# Designing a minibinder for a Eubacteriales eL8/eL30/eS12/Gadd45 domain protein

The target is a ribosomal protein eL8/eL30/eS12/Gadd45 domain-containing protein from Eubacteriales.

Target sequence: MAGTVLNMIGLARRARQVESGDAAVRSAVGRNKVRLIILAEDAAERTRKAFELVAGDAGIPLISYGSKINLGRILNKPSRSVVAIIDDNFARAIVMAMEKGGGKA

Starting binder: SPEAAARGANAVAKFLLDVAERDPKALTREALREALSRLTDSERRSFLEGIGEPFFRDLVSLLREAFGSQ

All structures and binding effects here are computed predictions, not measurements.

1. What does F55T+L62I do to the binder's helix 4? It is predicted to weaken binding, so the starting design remains the current lead. Phe55 originally packs against the target's Leu11, Arg14 and Phe90, and Leu62 against its Thr4, Asn7, Met8 and Leu11. The variant has no reliable pose, though small, polar threonine would plausibly cover less of that surface.

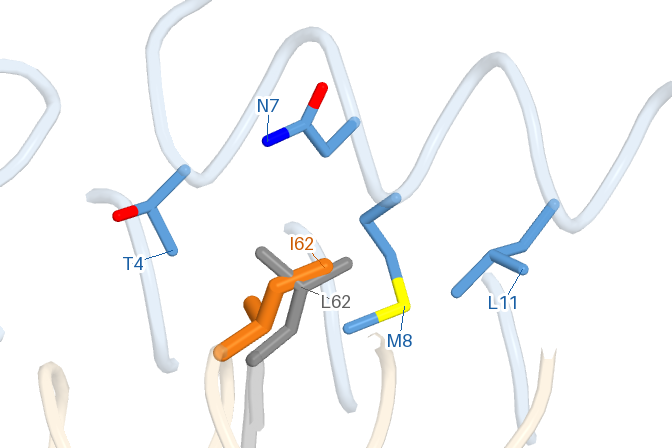
L62I near target Thr4, Asn7, Met8 and Leu11, with the old side chain gray, the new one orange and target residues blue. Only one of the repeated predictions is pictured each time, with dashes for its possible hydrogen bonds; the description keeps to bonds found in a majority of the models.

2. How does P2E+L17I fare on helix 1? Computed binding goes up, and both changes are kept. Where Pro2 only rested against target Arg16, negatively charged Glu2 forms a salt bridge. Position 17 trades target Arg92 for Asn89 and Ala93, and binder Gly68 gains a backbone hydrogen bond to target Lys100. Either change could be responsible.

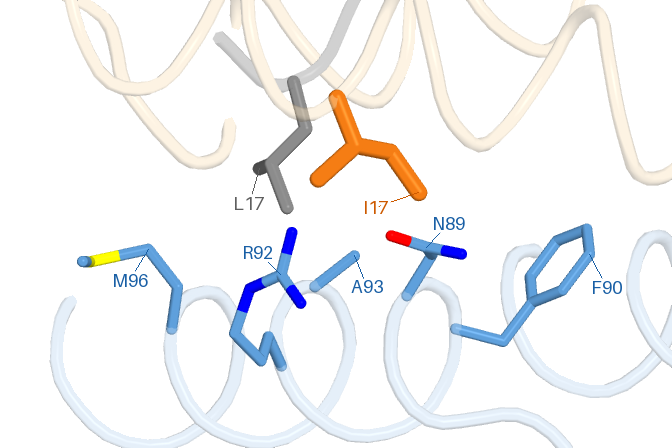
L17I beside target Asn89, Phe90, Arg92, Ala93 and Met96.

3. What about N10I+A66E, on helices 1 and 4? This pair ranks far lower and is dropped. In the current lead, Asn10 touches target Gln17 and Ala66 sits against target Ala97. No trustworthy pose emerges, but a long, charged glutamate may fit poorly where two small methyl groups meet.

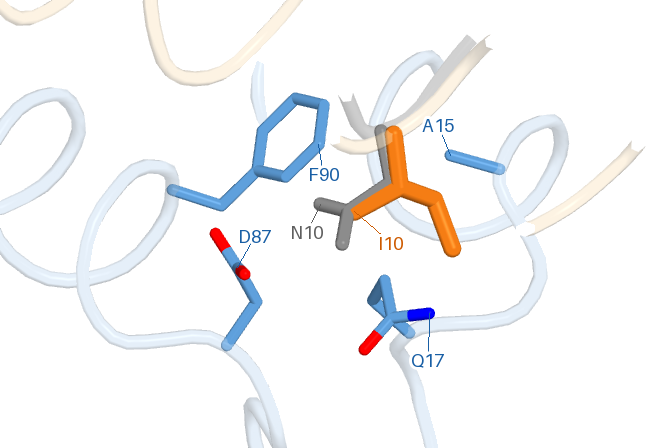
N10I overlaid on the earlier pose, with target Ala15, Gln17, Asp87 and Phe90.

4. Where does F55L+D58E take helix 4? Computed binding drops sharply, and neither change stays. Phe55 and Asp58 both lie against target Leu11 and Arg14, with the aspartate forming a salt bridge to the arginine. The variant cannot be placed with confidence; losing the flat ring or lengthening the acid might each disturb this patch.

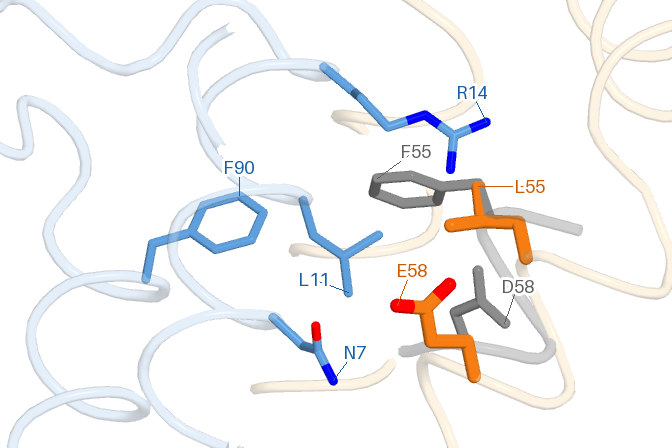
F55L+D58E among target Asn7, Leu11, Arg14 and Phe90.

5. What follows from E2D+L59V? The pair is predicted to diminish binding greatly and is discarded. Glu2 on helix 1 pairs with target Arg16, while Leu59 on helix 4 touches target Leu11. Both replacements are a carbon shorter and may fall short of their partners, although the pose is too uncertain to tell.

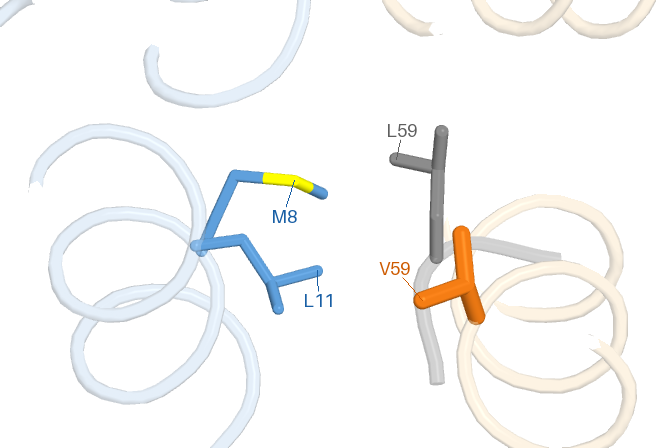
L59V superimposed on the earlier pose, beside target Met8 and Leu11.

6. How does the design respond to F55I+Q70F? It ranks much lower, leaving the current lead in place. Gln70, at the binder's tail, has no stable target contact, whereas Phe55 covers target Leu11 and Arg14. Again there is no dependable pose. A third replacement of Phe55 faring poorly suggests the ring matters, though each came with another change.

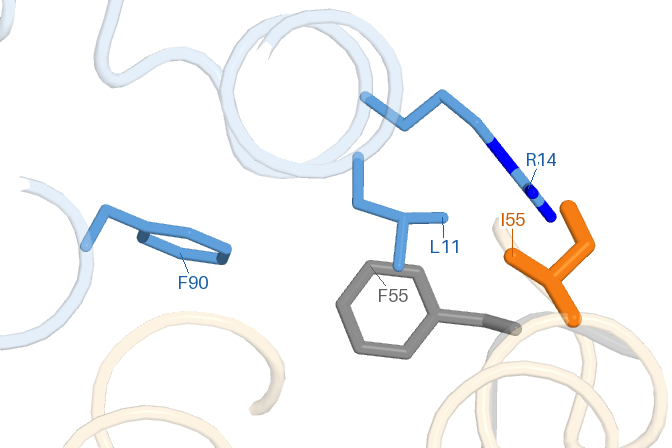
F55I overlaid on the earlier pose, near target Leu11, Arg14 and Phe90.

7. What comes of A6I+K14R on helix 1? It is predicted to strengthen binding substantially and becomes the current lead. Ile6 reaches target Ala15 as well as Arg16, while binder Arg14 touches target Asn89 just as lysine did. Binder Asn10 gains hydrogen bonds to target Gln17 and the Ala15 backbone, so the benefit may come partly from the helix settling differently.

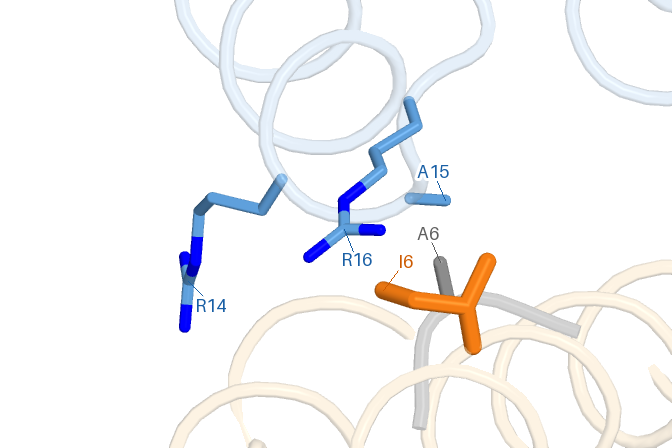
A6I next to target Arg14, Ala15 and Arg16.

8. And L62Q+F67I, both on helix 4? Computed binding falls steeply, so the pair is set aside. Leu62 lies against target Thr4, Asn7 and Met8, and Phe67 against target Ala93 and Met96. A polar amide and a smaller side chain could each erode nonpolar packing, but no reliable pose shows whether they do.

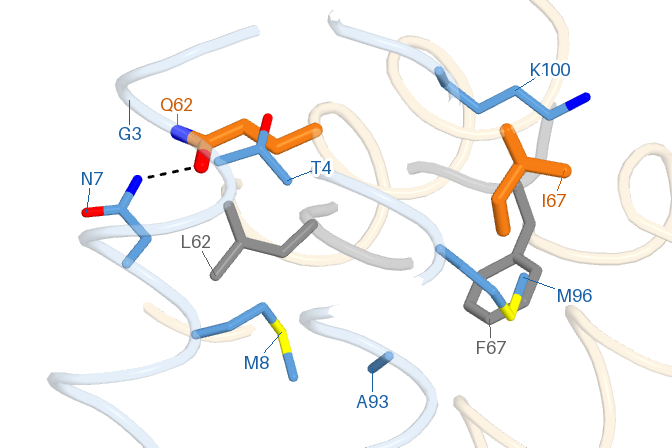
L62Q+F67I with target Gly3, Thr4, Asn7, Met8, Ala93, Met96 and Lys100.

9. What is the effect of R14K+L62A? Predicted binding is essentially unchanged, and the current lead stands. Binder Lys14 still touches target Asn89, but Ala62 retains only target Met8, giving up Thr4 and Asn7. Leucine's bulk at position 62 therefore seems dispensable in this setting.

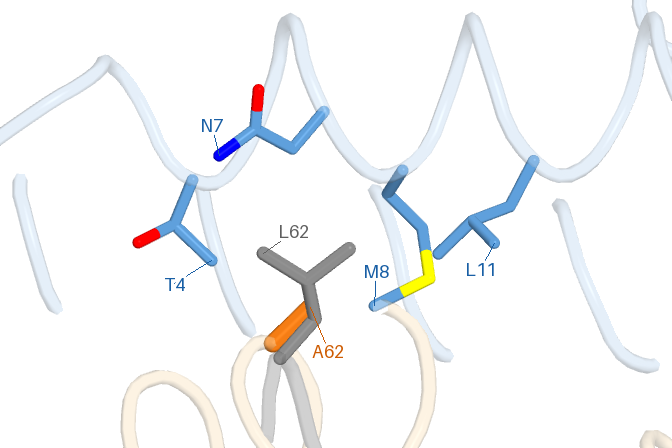
L62A facing target Thr4, Asn7, Met8 and Leu11.

10. How does N10L+F67Y compare? It is predicted to boost binding, and both changes carry forward. Leu10 gives up asparagine's hydrogen bonds but packs against target Gln17, Asp87 and Phe90, whose ring suits a nonpolar neighbor. Tyr67 keeps phenylalanine's contacts with target Ala93 and Met96. Binder Arg14 also gains a salt bridge to target Asp87 and a backbone hydrogen bond with Asn89, which may contribute.

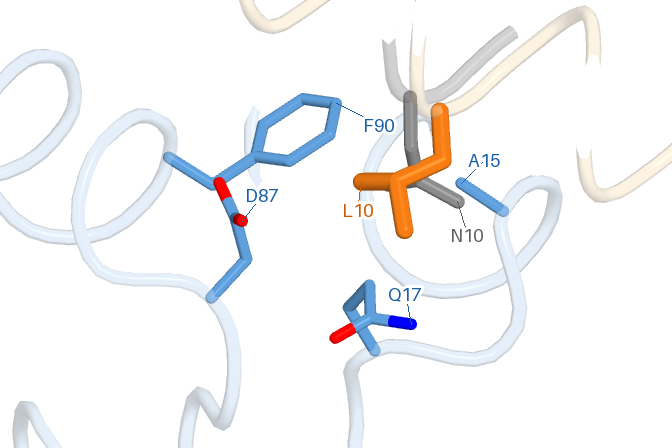
N10L among target Ala15, Gln17, Asp87 and Phe90.

11. What happens with R14S+L62V? The variant ranks far lower and is not kept. Binder Ser14 hydrogen-bonds to target Asn89 but, being short and neutral, loses arginine's salt bridge to Asp87. Val62 lets go of target Thr4 while keeping Asn7, Met8 and Leu11. Since alanine was tolerated at 62, position 14 is the likelier cause, though valine's branching could also strain the helix.

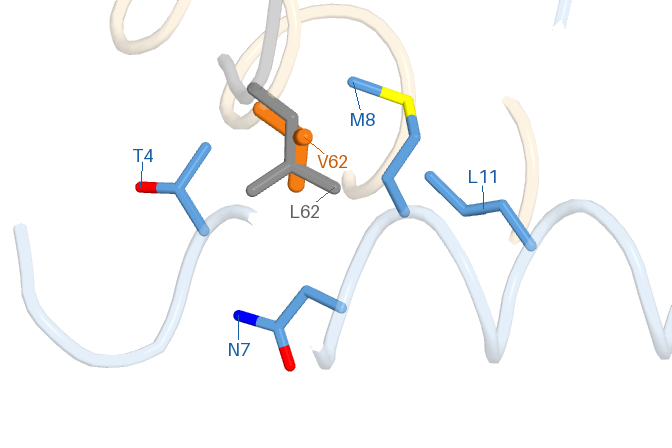
L62V against target Thr4, Asn7, Met8 and Leu11.

12. How does D18R+L62H play out? Computed binding holds about level, and neither change is adopted. On helix 1, Arg18 keeps a hydrogen bond to target Asn89 but replaces the salt bridge to target Arg92 with two nearby positive charges. His62 keeps leucine's partners except target Leu11. The contacts do not explain why this costs so little.

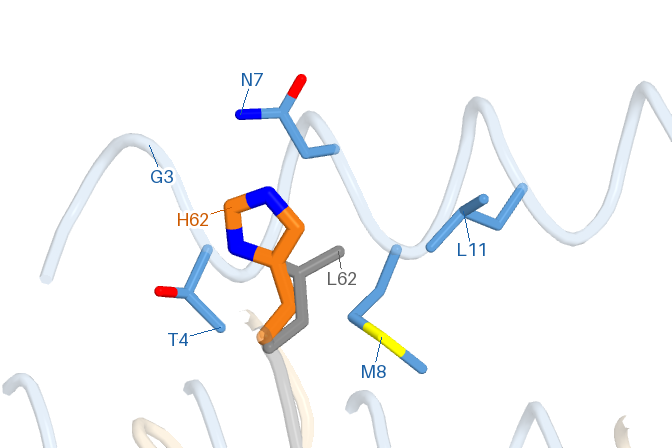
L62H near target Gly3, Thr4, Asn7, Met8 and Leu11.

13. What does I6A+L32Y bring? It ranks higher and takes over as the current lead. Ala6 touches target Ala15 and Arg16 just as isoleucine did, and position 32, on helix 2, has no lasting target contact either way. Binder Ala9 and Ile51 regain target Ala15 and Arg14, respectively. The cause is unclear, but position 6 apparently needs no bulk.

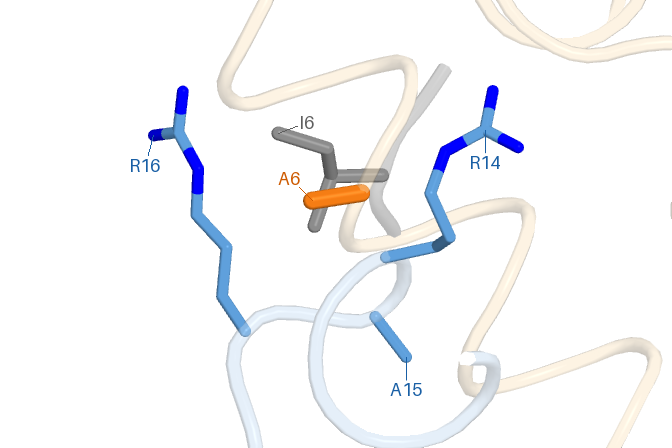
I6A beside target Arg14, Ala15 and Arg16.

14. Where does R14Y+A66Q leave things? It is predicted to weaken binding severely and goes no further. The variant has no dependable pose. Tyrosine cannot reproduce binder Arg14's salt bridge to target Asp87, and glutamine may crowd target Ala97 where Ala66 fit, as glutamate may have in round 3.

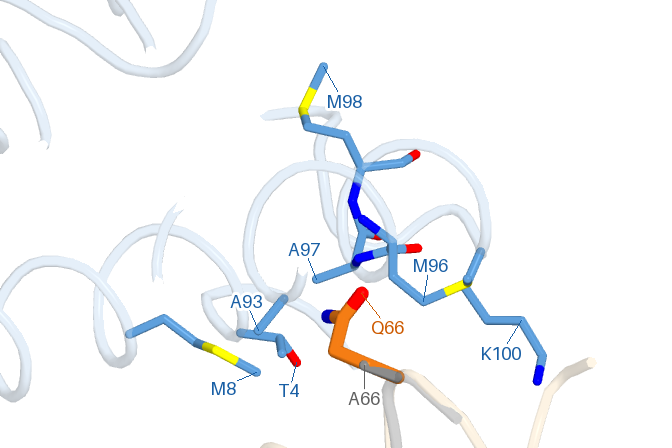
A66Q laid over the earlier pose, with target Thr4, Met8, Ala93, Met96, Ala97, Met98 and Lys100.

15. What about E21Q+E65R, on helices 1 and 4? The variant ranks about the same, so the current lead stays. Gln21 turns a salt bridge with target Arg92 into a hydrogen bond. Arg65 loses glutamate's hydrogen bond to the target's Met1 backbone and only grazes Thr4 and Lys100. Neither acid appears essential.

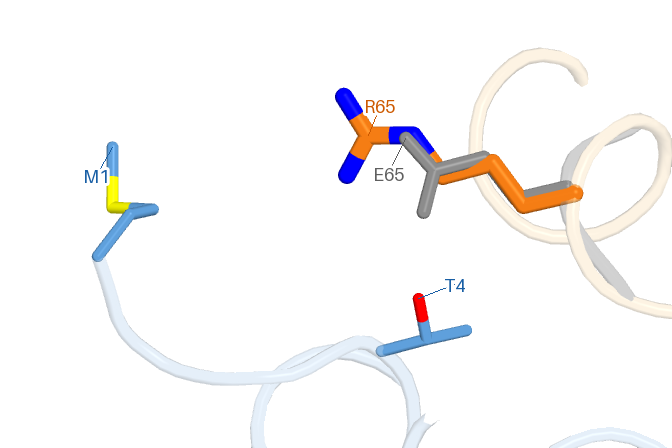
E65R near target Met1 and Thr4.

16. How does R14K+I17L fare on helix 1? Computed binding goes down a long way, and the pair is rejected. Binder Lys14 still forms a salt bridge with target Asp87 but no longer packs against Asn89, while Leu17 loses target Ala93. The binder's Leu10 also loses target Phe90, and its Asp18 the salt bridge to Arg92. Lysine was tolerated in round 9, so either Leu17 is responsible or arginine matters more in the newer interface.

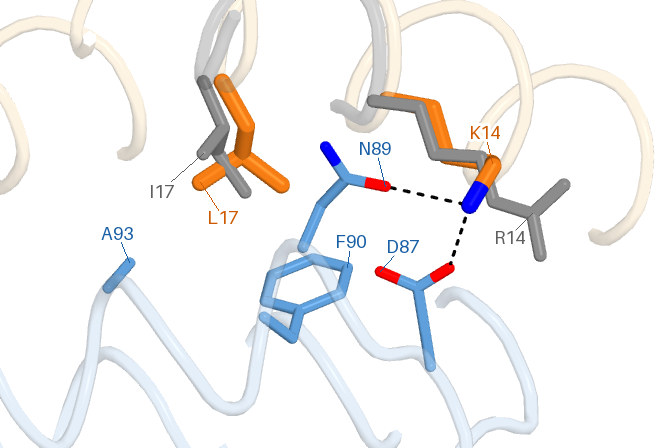
R14K+I17L beside target Asp87, Asn89, Phe90 and Ala93.

The best design overall comes from round 13. It carries P2E+N10L+K14R+L17I+L32Y+F67Y, ranks far higher than the start and has a confidently predicted interface.

Final binder: SEEAAARGALAVARFLIDVAERDPKALTREAYREALSRLTDSERRSFLEGIGEPFFRDLVSLLREAYGSQ

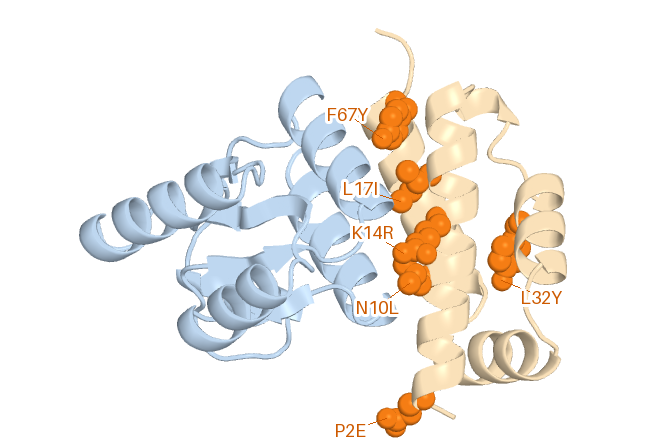
The final complex, with the target pale blue, the binder pale orange and side chains that differ from the start as orange spheres.

So what does this target want? Because changes came in pairs, individual preferences are inferences. On binder helix 1, the predictions favor nonpolar Leu10 and Ile17 around target Phe90, glutamate at position 2 opposite target Arg16, and arginine at 14 reaching target Asp87 and Asn89. Alanine suffices at 6, and the acids at 18 and 21 facing target Arg92 appear replaceable.

On helix 4, they favor keeping Phe55, Asp58 and Leu59 against target Leu11, a small residue at 66 against target Ala97, and an aromatic ring at 67 against target Ala93 and Met96. Position 62 accepts leucine, alanine or histidine, whereas variants with isoleucine, valine or glutamine there rank lower. Above all, the predictions argue against losing the ring at 55, putting long polar side chains at 66 or removing the positive charge at 14.